# Side-chain swaps in a minibinder against a Rhodanobacteraceae antitoxin protein

The target is the antitoxin Xre/MbcA/ParS-like toxin-binding domain-containing protein from Rhodanobacteraceae.

Target sequence: MDLADNPHVKGVVQAVEAISGDRDKAVAWLQEPIATFGGKTALELVAECRTDDLLGYIQSFESGYVG

Starting binder sequence: SFEIQREFALRLRERGLEVIDRVDDLSEEAKERAKRIVRGFANFFVRKPIPGLTFDGYVSDFRGLLFLIASEELQREAAREFEKVKREFLRELQ

Predicted complex (target, then binder):
């Protein structure tokens, strides 16, 4: 099964696409190592059942809070 | 210490905002969206410093999020300027 068919992966893509405005860029970002998570990718975090941690990370940038 | 990580994140924010202002390949609306992302990213780390995250890690993650904005000039300028901020900051710590 393609991970892109995973409901959790789809939710992450939707959250990132809200930032990028470009689905292809959102999907490409899923394979980017994330230093905040020890070098794991978004796909690895989903596979480890850490989707909520990942969405919290993404959602902090969508808020746009400036303090 | 977390104070050092917070200060570094704030310097990346300042330089990121400066880079966004000077690029010519983004509309004013796109610049404002990019600034919102830069501010949100810095605020995330100011509020929740990540134990063990290196300065290279901060730069890498900051650039990765700016990649999503799809500006070639922005990506090139940010990569160059964030590396400068890292070098300047490390020199000050000596």
């Amino acid at each position: 099964m393609d991970l892109a068919d995973n409901p959790h992966v789809k939710g992450v893509v939707q959250a990132v696409e809200a930032i990028s405005g470009d689905r292809d860029k959102a999907v490409a970002w899923l394979q980017e190592p994330i230093a905040t998570f020890g070098g794991k990718t978004a796909l690895e975090l989903v596979a480890e059942c850490r989707t909520d941690d990942l969405l919290g990370y993404i959602q902090s940038f969508e808020s746009g809070y400036v303090g | 210490s977390f104070e050092i990580q917070r200060e570094f994140a704030l310097r990346l924010r300042e330089r990121g905002l400066e880079v966004i202002d000077r690029v010519d390949d983004l509309s004013e609306e796109a610049k404002e969206r990019a600034k919102r992302i830069v501010r949100g990213f810095a605020n995330f780390f100011v509020r929740k410093p990540i134990p063990g995250l290196t300065f290279d890690g901060y730069v890498s993650d900051f650039r990765g999020l700016l990649f999503l904005i799809a500006s070639e000039e922005l990506q090139r300028e940010a990569a160059r300027e964030f590396e400068k901020v890292k070098r300047e900051f490390l020199r000050e710590l000596q």

However plausible they look, the structures and binding effects described here are computed, not measured.

## Around target A35 and F61

The first candidate carries G57W in binder helix 3, where the glycine only grazes target A35. The swap is predicted to impair binding, and the binder can no longer be placed reliably on the target. There may be no room for an indole so close to the A35 loop.

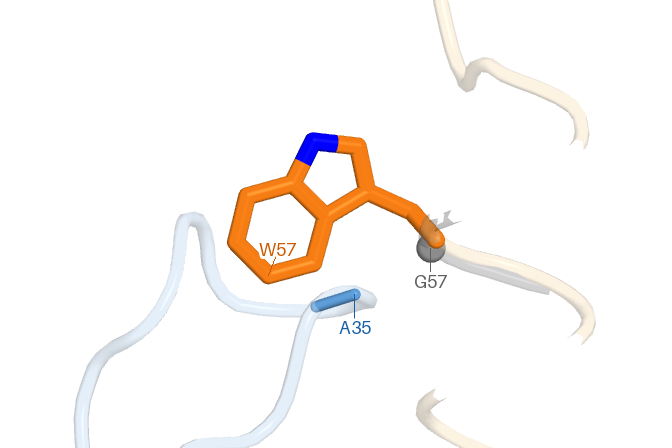
Binder swap G57W beside target A35, with the old side chain gray, the new one orange and target residues blue. The close-ups each come from a single predicted structure, whose polar contacts are dashed; the discussion ignores those that don't recur across predictions.

Next comes R39K+F41R+L53Y. In binder helix 2, R39 has no steady partner and F41 rests against target F61, while the binder's loop residue L53 covers target A35. Predicted affinity is lower, and no dependable arrangement of the complex emerges. Putting a charge against an aromatic ring is a plausible cost, though the swaps cannot be judged separately.

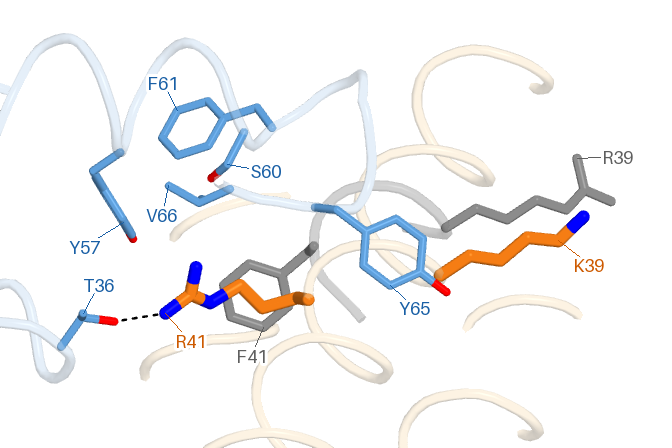
Binder swaps F41R and R39K, with target residues including Y57, S60 and F61.

L53V alone shortens the binder side chain lying over target A35. The modelled interface deteriorates. The binding geometry becomes uncertain, so I can only infer that valine, shorter and branched near the backbone, cannot cover the alanine as leucine does.

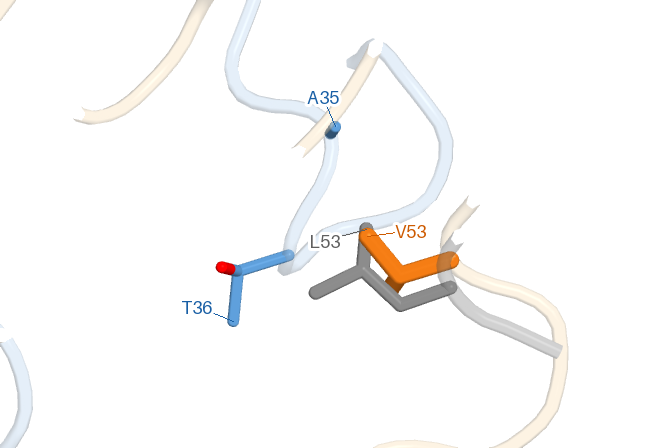
Binder swap L53V next to target A35 and T36.

L65V makes the same chemical change in binder helix 3, where the leucine meets target F61. The modelled interaction gets stronger, and this candidate becomes the parent, the design on which further swaps are made. Valine keeps the F61 contact. Binder R33 now leans on target I19 in place of binder I37, and the backbone of binder A70 gains a hydrogen bond to target K25. The smaller side chain may let the helices settle more comfortably.

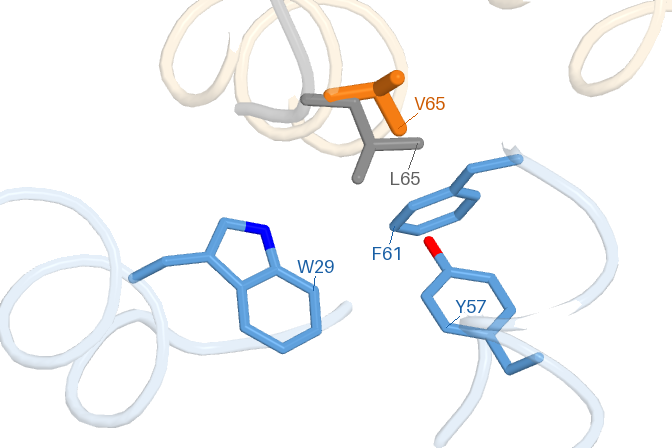
Binder swap L65V among target W29, Y57 and F61.

## The rim and the surface near target W29

R47L+I69T changes two peripheral binder residues: R47 in helix 2 brushes target V66, and I69 in a loop brushes target I19. Predicted affinity is lower than the parent's. Neither replacement finds a steady partner, and although binder F44 reaches target V66, binder R33 loses its packing against I19. These small shifts do not clearly explain the result.

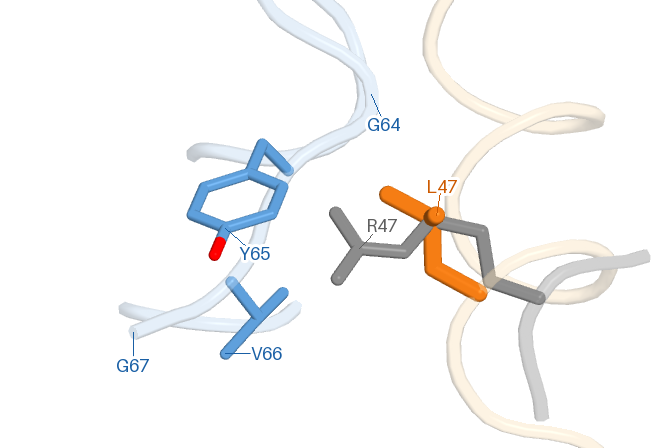
Binder swap R47L near target G64, Y65, V66 and G67.

In R39K+F41L+G64S, binder R39 starts without a stable contact, F41 lies against target Y57 and F61, and G64 in helix 3 just reaches target W29. The modelled interface improves, and all three swaps pass into the parent. Leucine keeps both aromatic partners, serine hydrogen-bonds to W29, and binder F44 picks up target T36. The R33 packing and A70 hydrogen bond that the binder gained earlier disappear. A polar partner for the tryptophan is an attractive explanation, but no candidate isolates it.

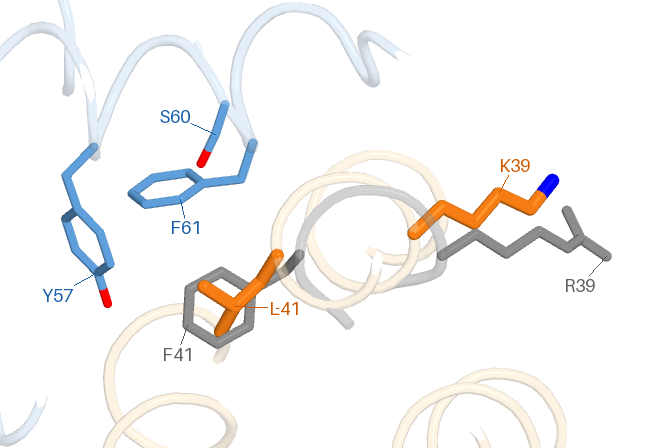
Binder swaps F41L and R39K, with target Y57, S60 and F61.

D61M+S64F replaces two polar residues on binder helix 3. D61 sits against target I34 and A35 and hydrogen-bonds to the backbone of A35 and T36 and to the T36 side chain, while S64 bonds to target W29. The pair is predicted to impair binding severely, leaving no trustworthy placement of the binder. A carboxylate suits a loop with exposed backbone amides, and neither hydrophobic replacement can reproduce the old side-chain bonds, which probably accounts for the loss.

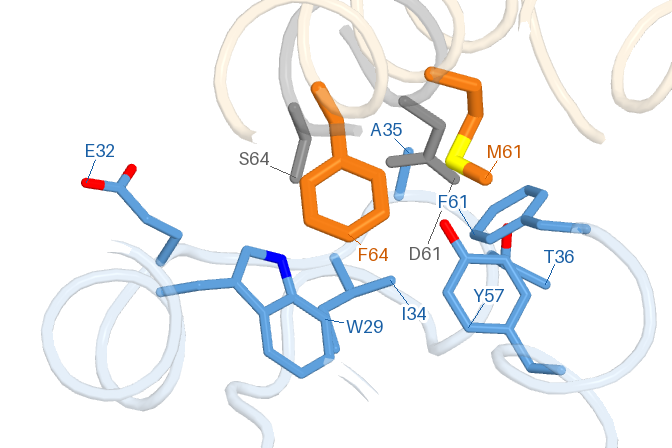
Binder swaps D61M and S64F, with target residues including W29, I34, A35 and T36.

R36M+F44N+F67K spans binder helices 2 and 3. R36 skims target F61, S63 and G64; F44 contacts target T36, Y57 and S60; and F67 lies across target K25, A28 and W29. Predicted affinity is essentially unchanged, and the parent stays. On the binder, M36 remains marginal, N44 keeps only target S60, and K67 trades the old contacts for a salt bridge with target E32. That charge pair may offset the lost aromatic packing.

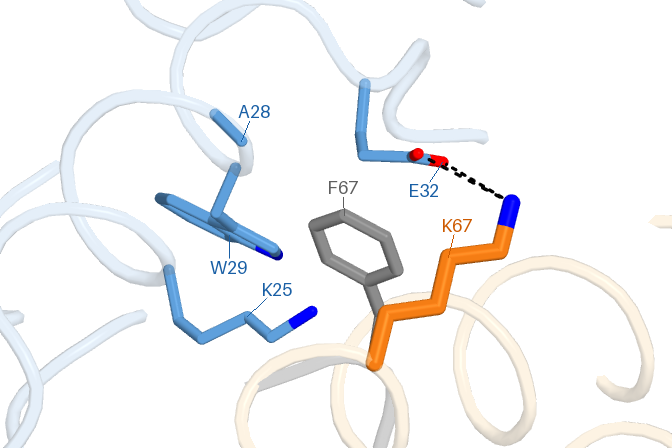
Binder swap F67K with target K25, A28, W29 and E32.

## The target helix bearing Y57, S60 and F61

G57M+V65Y enlarges two residues of binder helix 3, the glycine at the edge of target A35 and the valine against target F61. The modelled interaction gets much weaker. The complex is too uncertain to read contacts from, but crowding would fit the earlier results: tryptophan also fares poorly at binder position 57, and position 65 prefers valine to the larger leucine.

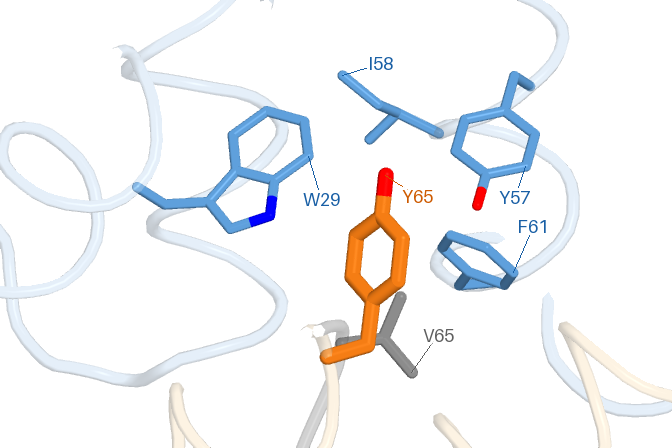
Binder swap V65Y among target W29, Y57, I58 and F61.

F44Y+L53Y puts tyrosines at binder F44, which touches target T36, Y57 and S60, and binder L53, which touches target A35. Here predicted affinity is far lower. Binder Y53 contacts A35 and T36 and hydrogen-bonds to their backbone, but Y44 loses T36 and binder D61 loses target I34. The tyrosines may disturb the way D61 seats against this loop, so extra hydrogen bonds need not mean a better interface.

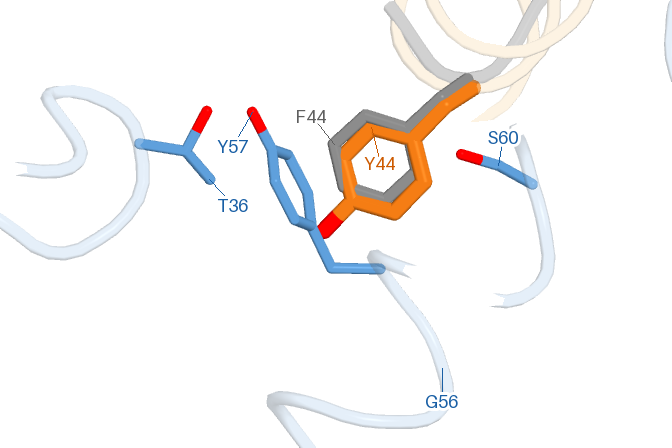
Binder swap F44Y with target T36, G56, Y57 and S60.

F44H changes only that binder phenylalanine, with its contacts to target T36, Y57 and S60. The modelled interface deteriorates. Histidine touches and hydrogen-bonds to S60 but lets go of T36 and Y57. Binder D61 again loses target I34, while binder R33 and F67 gain target S20 and E32, respectively. A nonpolar ring bridging the target's loop and helix seems worth more than a bond to the serine.

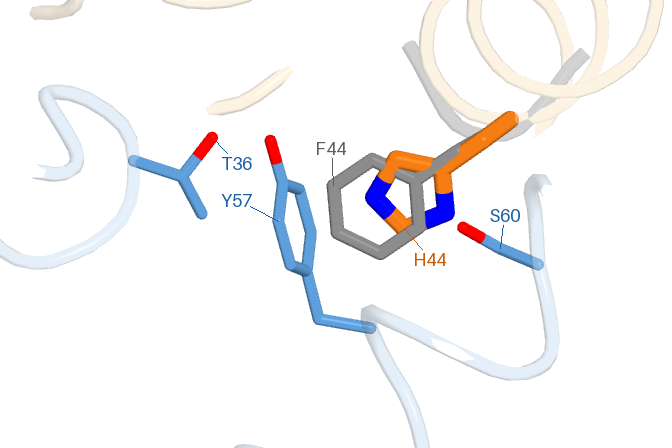
Binder swap F44H beside target T36, Y57 and S60.

## From target V16 and S20 across to G64

I37N+L68S makes two hydrophobic binder residues polar. I37 in helix 2 contacts target I19 and F61, and L68 in helix 3 nestles among target V16, S20 and W29. This is predicted to impair binding greatly. Asparagine retains only F61 and serine hardly reaches the target, although binder D61 gains a hydrogen bond to target Y57. The likely cost is leaving a largely nonpolar patch poorly covered.

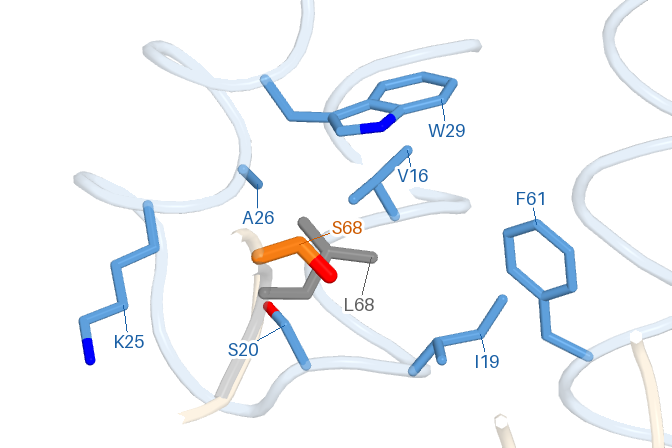
Binder swap L68S, with target residues including V16, S20, K25 and W29.

I37M+K39R alters the same binder isoleucine between target I19 and F61, and restores arginine at binder position 39, where lysine has no lasting contact. Predicted affinity is higher, making this the parent. Methionine holds both partners and adds target S20, while arginine reaches target G64. Binder F67, L68 and A70 also gain contacts with target E32, F61 and K25, respectively. A flexible nonpolar chain may fill this space better, though the arginine could share the credit.

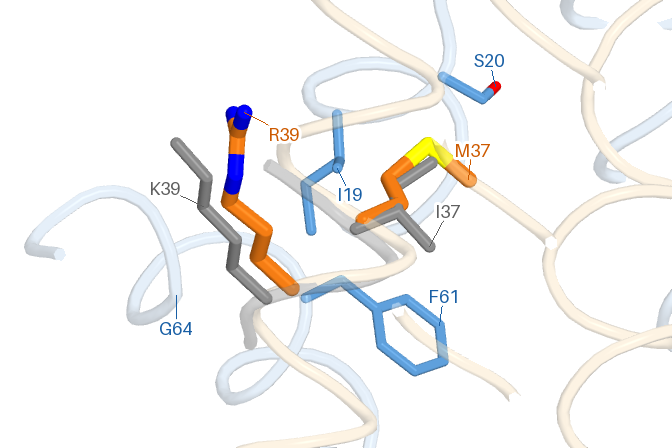
Binder swaps I37M and K39R with target I19, S20, F61 and G64.

In G40H+F89Y, the glycine in binder helix 2 lightly touches target S60, F61, S63 and G64, whereas F89 in binder helix 4 has no regular partner on the target. The modelled interface deteriorates sharply. Histidine contacts target F61, E62 and S63 and bonds to the E62 backbone, but binder R39 loses target G64; the tyrosine stays uninvolved. I suspect the glycine allows a close approach that histidine obstructs, although F89Y could affect the binder's own fold.

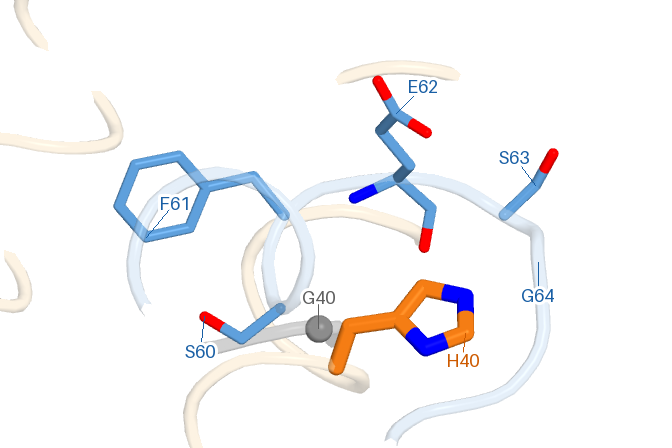
Binder swap G40H against the target stretch from S60 to G64.

## The target loops at A35 and D22

L53A+R87E trims the binder leucine over target A35 and reverses a charge in binder helix 4 that has no steady target contact. The modelled interaction becomes far weaker. Neither new residue engages the target. Despite gains at binder S64 and L68, binder R39 loses target G64 and binder F67 loses target W29 and E32. Since L53V alone is also unfavorable, losing the leucine is the likelier cause.

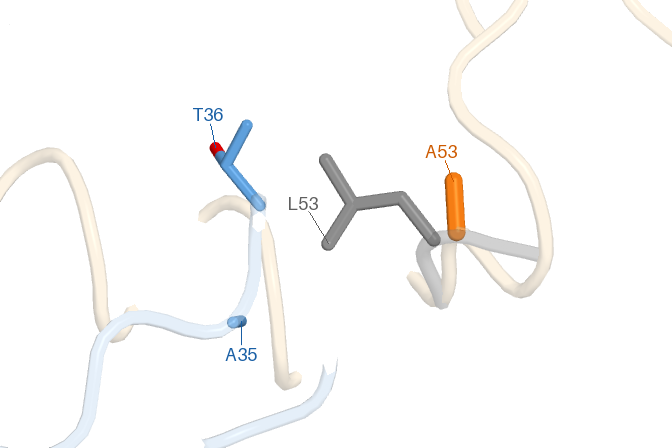
Binder swap L53A next to target A35 and T36.

A70D+E73K changes a binder loop alanine that rests on target K25 and a glutamate in binder helix 4 with no consistent target contact. The pair is predicted to improve binding and is carried forward. Aspartate keeps the K25 contact but also lies near the like charge of target D22, and binder K73 finds no partner. Attraction to K25 may outweigh that repulsion, or the new lysine may help the local charge balance; the contacts do not settle it.

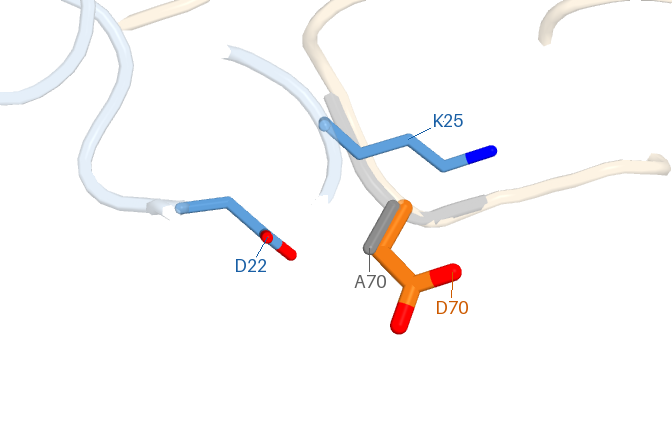
Binder swap A70D with target D22 and K25.

S60A removes a hydroxyl from binder helix 3, where the serine makes only glancing contact with target A35. Predicted affinity stays about level, so the parent is kept. Alanine is just as marginal against A35, suggesting that the hydroxyl contributes little.

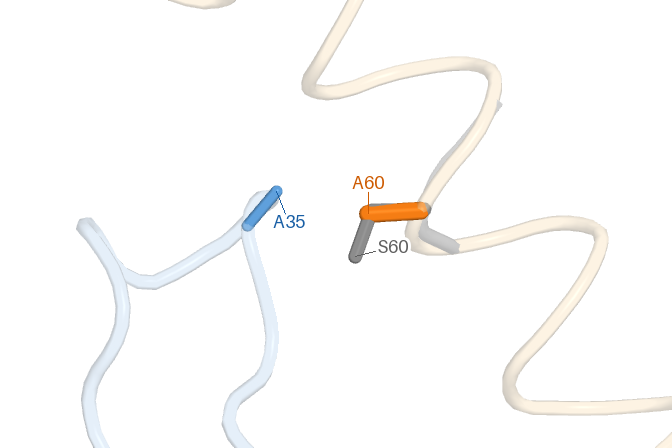
Binder swap S60A near target A35.

## The interface as a whole

The best design carries I37M+F41L+G64S+L65V+A70D+E73K relative to the start. Its predicted affinity is far higher, and its interface is modelled with confidence.

Final binder sequence: SFEIQREFALRLRERGLEVIDRVDDLSEEAKERAKRMVRGLANFFVRKPIPGLTFDGYVSDFRSVLFLIDSEKLQREAAREFEKVKREFLRELQ

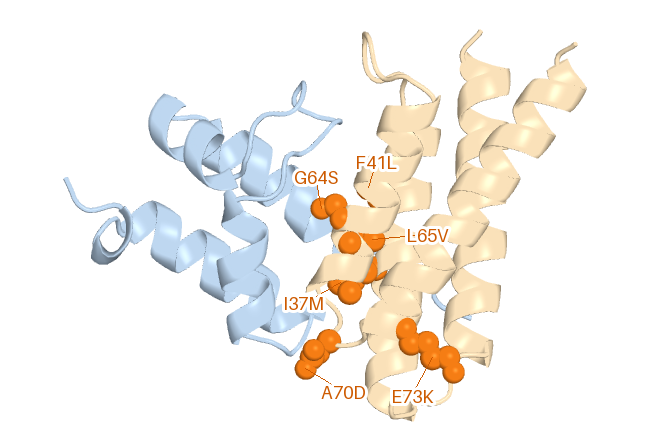
The final complex, with the target pale blue, the binder pale orange and side chains that differ from the start as orange spheres.

At the target's I34 to T36 loop, the predictions favor a binder with aspartate at 61 to accept hydrogen bonds, leucine at 53 to cover A35, and phenylalanine at 44 to bridge to target Y57 and S60. Over target V16, I19, W29, Y57 and F61, they favor aliphatic or similarly nonpolar side chains of moderate size: binder M37, L41, V65 and L68, with S64 offering W29 a hydrogen bond. Among the retained swaps, only L65V is supported in isolation.

Around the edge, binder R33 and N43 bond to the target backbone, R39 meets target G64, F67 lies over target W29 and its neighbors, and D70 sits against target K25. The predictions disfavor candidates that add bulk at binder G40, G57 or V65, shorten L53, or put histidine or tyrosine at 44. They also disfavor those that make binder positions 37, 41 and 68 polar or positions 61 and 64 hydrophobic. Overall, they favor a close fit, with new hydrogen bonds only where the surrounding packing can accommodate them.